User: The target, a bacterial acyltransferase, has this sequence: MVIQTIWSPFYLSRKQGMSTWLSRFEPVVFRIPYGMISRFRVLIFRIFGMQLGNRNRFESGRARRLQQIRMGNLNHFTQGWFLWPEDTPSNDHRIIIGNNNYFNRNVMIDACMRIEIGDNNMFGPDVYITDSNHTHGVGLNPHQQPMEKGKVRIGNGCWIGAKAVILKDVQLGDYCVVAAGAVVTRSFPAGSVIMGVPARLKA

The starting minibinder, 72 residues long, is: RRPLETAEEFREWFREQMERVERLQAEMEAGDPDAAAEILRVIAEARERMQDYFQRHGDYALEEELFEEYMP

Predicted complex (target, then binder):
Amino acid sequence: MVIQTIWSPFYLSRKQGMSTWLSRFEPVVFRIPYGMISRFRVLIFRIFGMQLGNRNRFESGRARRLQQIRMGNLNHFTQGWFLWPEDTPSNDHRIIIGNNNYFNRNVMIDACMRIEIGDNNMFGPDVYITDSNHTHGVGLNPHQQPMEKGKVRIGNGCWIGAKAVILKDVQLGDYCVVAAGAVVTRSFPAGSVIMGVPARLKA
Amino acid sequence: RRPLETAEEFREWFREQMERVERLQAEMEAGDPDAAAEILRVIAEARERMQDYFQRHGDYALEEELFEEYMP
């Protein structure tokens, strides 16, 4: 069903005849609708069961099992975010996010057990966070192995570089810096600067 | 209040709620304090009925479909 309402200002602009002088103000005019669209997304999230605080901002993205997601205030998700709890019922929150975090483009959080993110973190584009081992080594028989899961926790004030991967069982302390492209396979204490595949303390 | 028993009934009811929320948000953004109070009540009721329906029917494919349809 196509809905043309005040909420969809792009449909209002379909009434051609807008003067070319209005195009000089296009960035301001179209930025206002994005704010309203983000606030509408939040209303939808609440209806579908997500628990979230105030002043969160969401550009376009995807989620499922919204009742399994909880977050605080002042988070900003840019285009392409992916909040992906396992597609099974649970009364617990598999994704828990604190306050004032920034998620650049295409950040994916893939949680089958529990992923917790604290406050004031910055995530570069294409960061992938998972609490399960979906890669398996040669010689492992999948139906004979238990699920390889392990909670992930990211503290406060961390800077996670572009395309970094954070794997199961990782606990990052406060103020860690993860270099772009690093693959984090183990925990590091507060203040660590780590890089590489597998990630290690900077020499 | 009568439970929603079929996917068709749920879709119709949900569509009506989304139209209502969309209107109320526009009024609230325009500064109407009555709309601001009402939208909270509508959201709470919709969340409750959705949880009841999906717990009873387990139709999470419909839930995902509706989320994708209405999220801009």
């Amino acid at each position: 069903m196509v809905i043309q309402t005040i909420w969809s200002p792009f449909y209002l602009s379909r009434k051609q005849g807008m003067s070319t002088w209005l195009s000089r103000f296009e960035p301001v005019v179209f930025r206002i609708p994005y704010g309203m669209i983000s606030r509408f997304r939040v209303l939808i999230f609440r209806i579908f069961g997500m628990q979230l605080g105030n002043r969160n901002r969401f550009e376009s993205g995807r989620a499922r099992r919204l009742q399994q997601i909880r977050m605080g205030n002042l988070n900003h998700f840019t285009q392409g975010w992916f909040l992906w709890p396992e597609d099974t019922p649970s009364n617990d929150h598999r994704i828990i996010i604190g306050n004032n975090n920034y998620f650049n483009r295409n950040v994916m959080i893939d949680a089958c057990m529990r992923i917790e993110i604290g406050d004031n973190n910055m995530f570069g584009p294409d960061v992938y966070i998972t609490d399960s081992n979906h890669t398996h080594g040669v010689g492992l028989n999948p139906h004979q192995q238990p699920m390889e899961k392990g909670k992930v926790r990211i503290g406060n004030g961390c800077w996670i570089g572009a395309k970094a991967v954070i794997l199961k069982d990782v606990q990052l302390g406060d103020y860690c810096v993860v270099a772009a492209g690093a693959v984090v396979t183990r925990s590091f204490p507060a203040g660590s600067v780590i890089m590489g595949v597998p990630a290690r303390l900077k020499a | 209040r009568r439970p929603l028993e079929t996917a068709e009934e749920f879709r119709e009811w949900f569509r009506e709620q989304m139209e209502r929320v969309e209107r109320l948000q526009a009024e609230m953004e325009a500064g109407d304090p009555d709309a601001a109070a009402e939208i909270l009540r509508v959201i709470a009721e919709a969340r409750e009925r959705m949880q009841d329906y999906f717990q009873r029917h387990g139709d999470y494919a419909l839930e995902e479909e509706l989320f994708e349809e209405y999220m801009p």

Where do they meet?

Advisor: The binder's three helices gather around a target helix bearing the hydrophobic F40, L43, I44, F45, I47 and F48. Target arginines, including R39, R41, R46 and R62, border this patch. All structures and effects on binding here are computed judgments about a predicted interface, not measurements.

User: Each step edits the best design so far. What does Q to L at binder position 25 do?

Advisor: Predicted affinity falls sharply. Q25 hydrogen-bonds to the backbone of target M36 and rests against F40 and L43. Leucine touches target M36 and L43 but has no amide to make that bond, a likely reason for the drop. The edit is discarded.

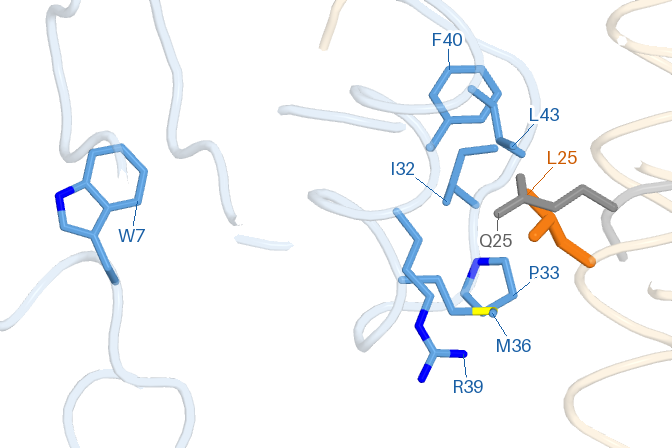
Q to L at position 25, with the old side chain gray, the new one orange, and target residues including M36, F40 and L43 blue. The close-ups each come from a single predicted structure, whose polar contacts are dashed; a bond that most other predictions lack is treated as absent in the text.

User: And Q to L at position 25 together with M to R at position 50?

Advisor: This also ranks far worse than the start. The bond to target M36 is again missing, while binder R50 trades methionine's packing on target I47 for a bond to its backbone. The binder shifts, and its E29 loses a salt bridge to target R39.

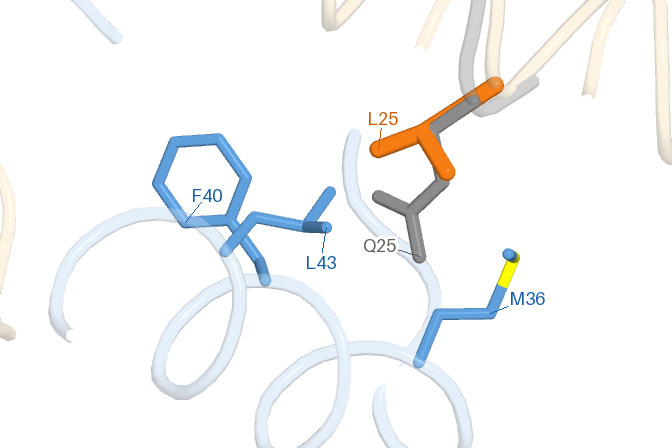
Q to L at position 25 near target M36, F40 and L43, with the old binder overlaid on the new pose.

User: What about Y to P at position 60, E to D at position 68 and M to L at position 71?

Advisor: The set is predicted to be very damaging. Originally, Y60 meets target R65, E68 pairs with target R62, and M71 lies against target R41, F45 and W81. The variant cannot be placed reliably. Proline may disturb the third helix, but the edits are not separated.

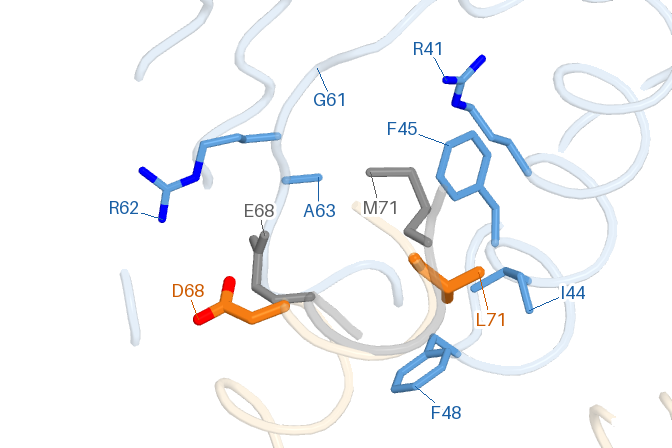
M to L at position 71 and E to D at position 68, overlaid on the earlier pose near target R41, F45 and R62.

User: How does E to A at position 19 fare?

Advisor: It ranks far worse, so the start stays. Neither residue keeps steady contact with the target, which leaves the drop unexplained.

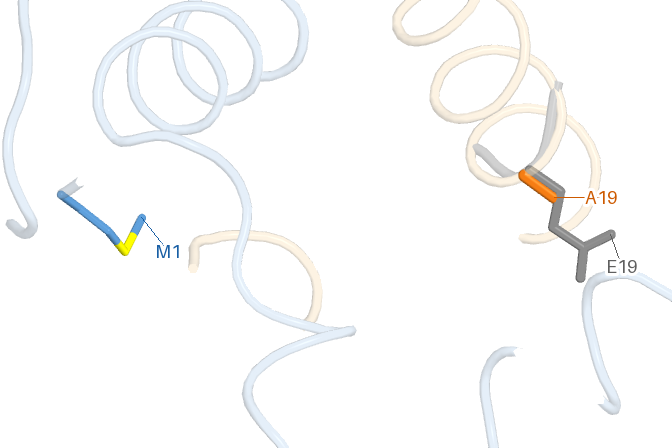
E to A at position 19, with target M1.

User: And E to M at position 63?

Advisor: The variant is expected to be a much weaker binder. E63 lies against target F48, which might seem to invite a hydrophobic replacement, yet methionine yields no dependable pose and is dropped.

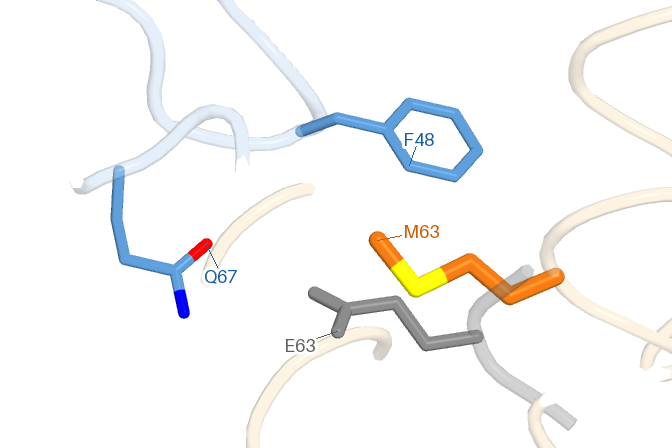
E to M at position 63, with target F48 and Q67.

User: What happens with E to Q at position 64?

Advisor: Predicted affinity rises, making this the best design so far. E64, on the third helix, only grazes target R62 and W84. Glutamine hydrogen-bonds to the backbone of target A63 and leans on R64. Its amide can donate a hydrogen bond, unlike a carboxylate, which may explain the gain.

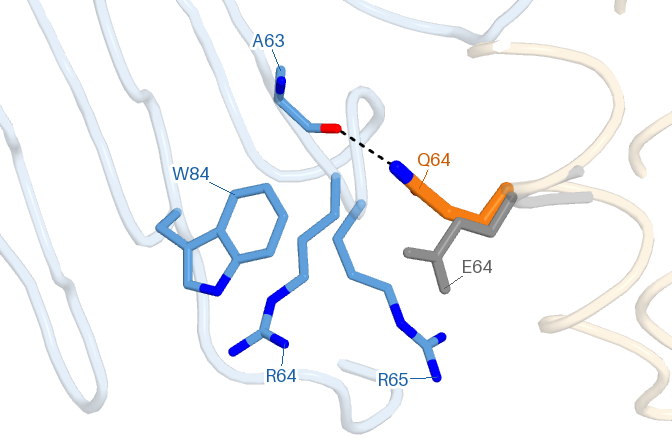
E to Q at position 64 near target A63 and R64, with the old binder overlaid on the new pose.

User: With Q64 kept, what about E to K at position 22 and I to M at position 39?

Advisor: The pair ranks better, and both edits carry forward. Position 22 still touches target F40, and position 39 still touches target L43. Both new side chains are long and flexible and may fit these hydrophobic partners more comfortably, but neither can be credited alone.

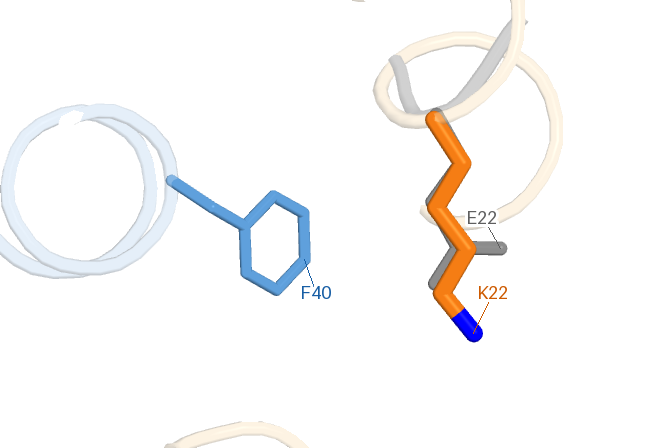
E to K at position 22 near target F40, with the old binder overlaid on the new pose.

User: What does G to L at position 31 do?

Advisor: It is predicted to be highly damaging and is not kept. This loop position has no lasting target contact either way, though binder R47 loses its packing on target I47. The loop may need glycine's backbone freedom.

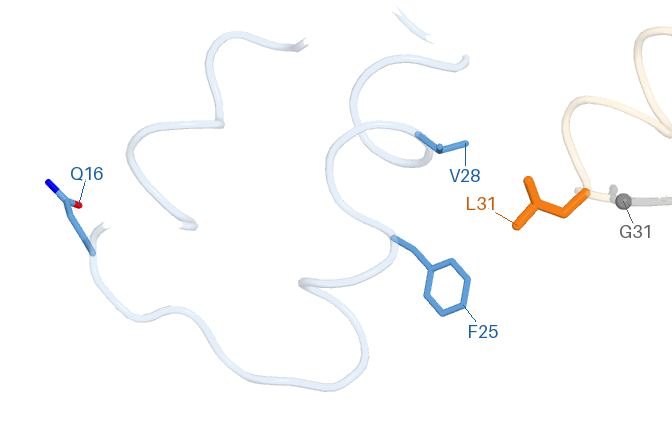
G to L at position 31, with target Q16, F25 and V28.

User: And E to A at position 19 with I to V at position 43?

Advisor: Predicted affinity is about unchanged, so neither is adopted. The shorter valine keeps target I47 but loses R46, while binder A46 gains contact with I47. A19 still has no steady partner, and its earlier penalty apparently depends on the surrounding sequence.

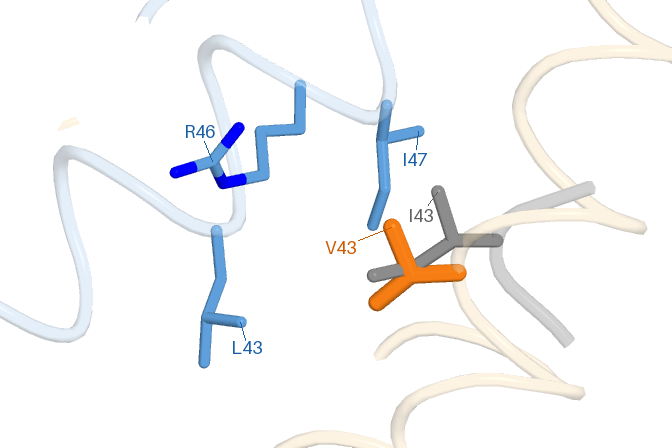
I to V at position 43, with target L43, R46 and I47.

User: How about K to L at position 22?

Advisor: It ranks worse, and K22 stays. Lysine lies against target F40, whereas leucine only brushes target V28 in a shifted pose. Since glutamate also reaches F40, a longer side chain with a polar tip may suit this spot.

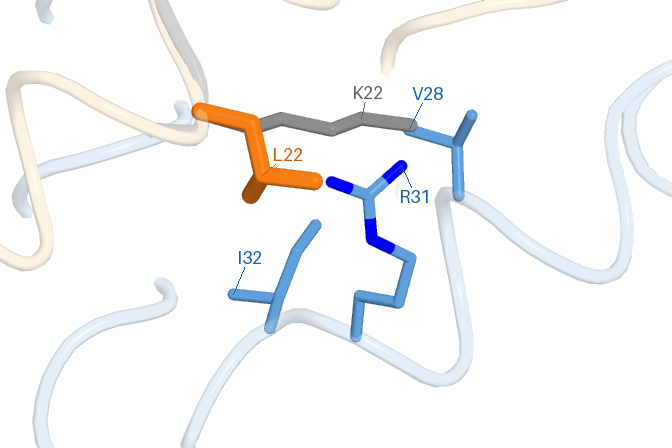
K to L at position 22 near target V28, R31 and I32, with the old binder overlaid on the new pose.

User: What comes of Y to F at position 60?

Advisor: The edit is predicted to be tolerated, but without a gain Y60 remains. Either ring rests on target R65 and P89, suggesting that the hydroxyl adds little.

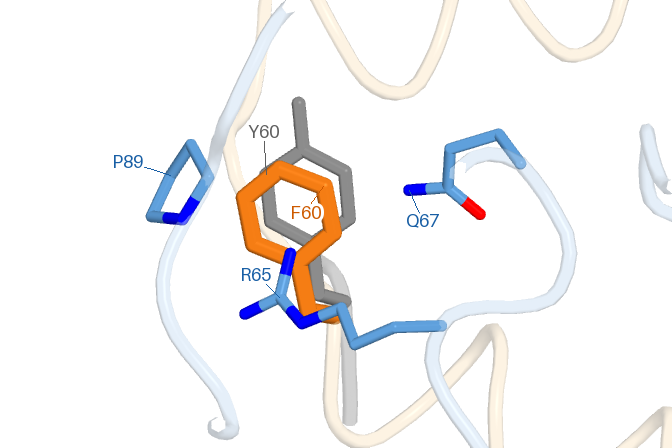
Y to F at position 60, with target R65, Q67 and P89.

User: What about A to T at position 30, E to V at position 63 and Y to F at position 70?

Advisor: Predicted affinity falls steeply, and none is kept. Beforehand, A30 has no stable contact, E63 meets target F48, and Y70 skims target F40 and I44. Afterwards the binder's placement is uncertain. Valine's poor fit in helices could contribute, though this step does not isolate it.

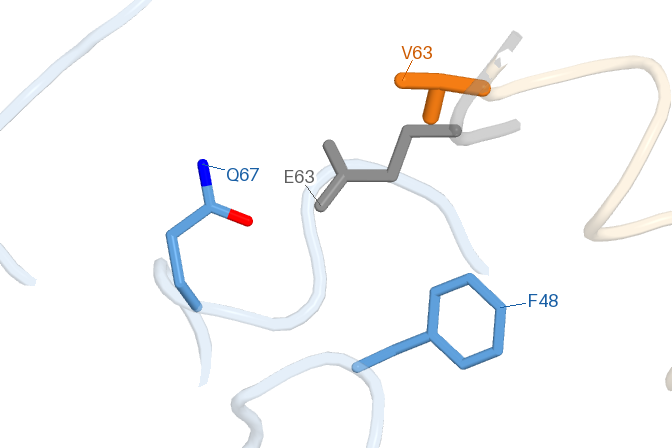
E to V at position 63, overlaid on the earlier pose near target F48 and Q67.

User: And M to W at position 39, M to Q at position 50 and Y to F at position 70?

Advisor: This variant ranks far worse and is set aside. W39 retains target L43, and F70 stays peripheral. Q50 keeps target F48 but swaps packing on I47 for a bond to its backbone. Binder K22 and Q25 lose target F40, and Q25 loses its bond to target M36. Tryptophan's bulk or glutamine's polarity could be responsible.

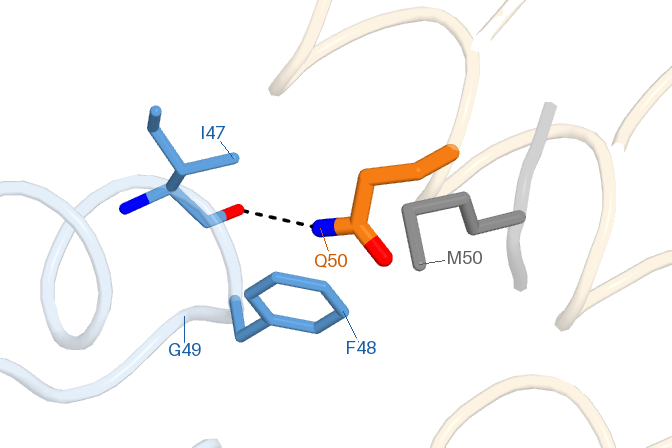
M to Q at position 50, with target I47, F48 and G49.

User: How do R to A at position 15 and M to L at position 71 fare?

Advisor: They rank about the same, leaving the best design so far unchanged. Position 15 has no regular target partner. L71 loses target W81 but keeps R41, I44 and F45, which appears to be enough.

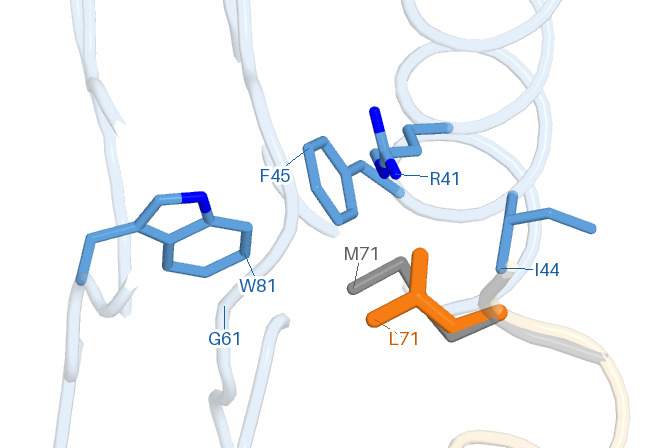
M to L at position 71, with target R41, I44, F45 and W81.

User: What about M to D at position 18 with R to E at position 47?

Advisor: A far weaker binder is expected, so both are dropped. M18 covers target I44 and I47, and R47 lies along target R46 and I47. No trustworthy pose emerges for the variant. Burying a carboxylate against those isoleucines is plausibly costly, but either edit could matter.

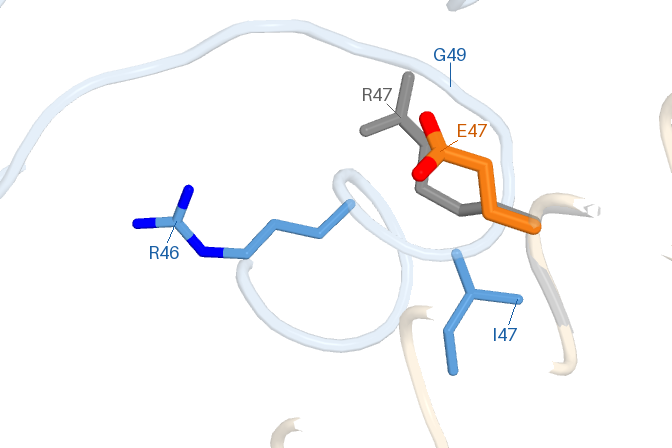
R to E at position 47, overlaid on the earlier pose near target R46, I47 and G49.

User: And L to E at position 40, E to Y at position 63 and E to T at position 69?

Advisor: Together they are predicted to be advantageous, giving a new best design so far. Where L40 has no steady contact, E40 forms a salt bridge with target R46. Y63 keeps target F48, adds packing on L66, and hydrogen-bonds to Q67 and the backbones of F48 and L66. Position 69 stays out of the interface. Charge pairing and tyrosine's hydroxyl-tipped ring may both help, in unknown shares.

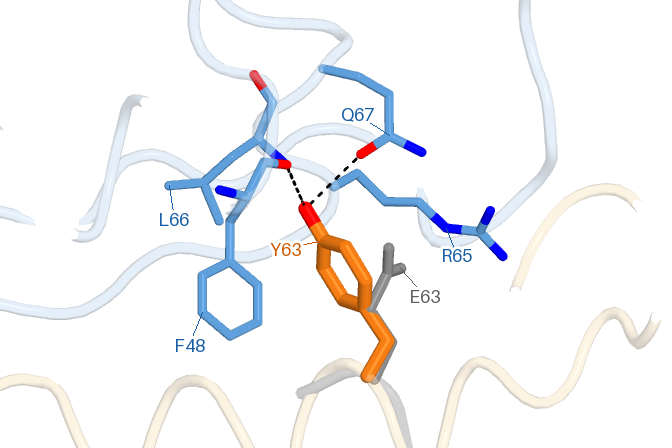
E to Y at position 63, with target F48, L66 and Q67.

User: What happens with I to V at position 43, F to V at position 67 and M to L at position 71?

Advisor: Predicted affinity falls a long way. F67 nestles among target I44, F45, F48, A63 and L66. Of these, V67 keeps only F48, meeting target V28 and F30 as the binder shifts. V43 loses target L43, and L71 loses target W81 while gaining F30 and F48. The edits at 43 and 71 appear tolerated in earlier combinations, so losing the ring is the likeliest cause, though unproven.

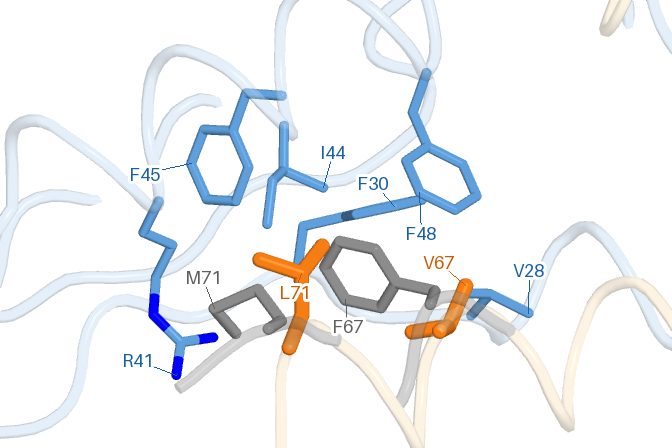
M to L at position 71 and F to V at position 67 near target V28, F30 and F48, with the old binder overlaid on the new pose.

User: Which design is best overall?

Advisor: The one carrying K22, M39, E40, Y63, Q64 and T69, which ranks far better than the start and has a confidently predicted interface. Its sequence is: RRPLETAEEFREWFREQMERVKRLQAEMEAGDPDAAAEMERVIAEARERMQDYFQRHGDYALYQELFETYMP

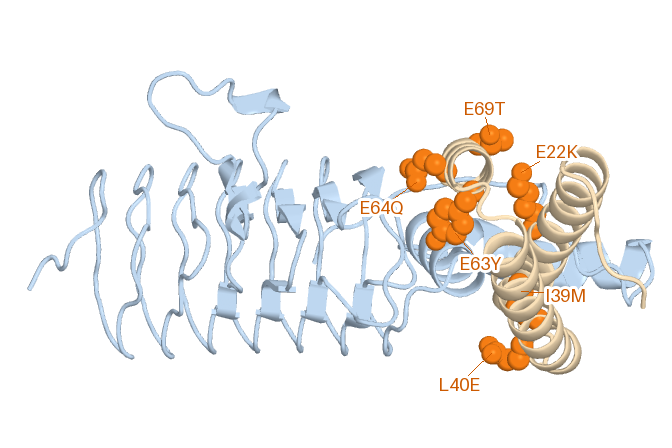
The final complex, with the target pale blue, the binder pale orange, and side chains that differ from the start as orange spheres.

User: What does this target want from a binder?

Advisor: The predictions favor hydrophobic cover for the target helix from F40 to F48. The binder supplies aromatic F14 and F67, with M18, M39, I43, M50 and M71 alongside. Position 60 appears to accept tyrosine or phenylalanine, and position 71 methionine or leucine.

Around that core, they favor polar groups with specific partners: binder amides at 25 and 64 for the backbones of target M36 and A63, tyrosine at 63 for target F48, L66 and Q67, and glutamates at 29, 40 and 68 for target R39, R46 and R62.

They disfavor leucine at binder positions 22, 25 and 31, and methionine at 63, so extra hydrophobicity alone is no recipe. Combined edits also suggest, less certainly, avoiding a small residue at 67, polar residues at 50, acids at 18 and 47, and proline at 60.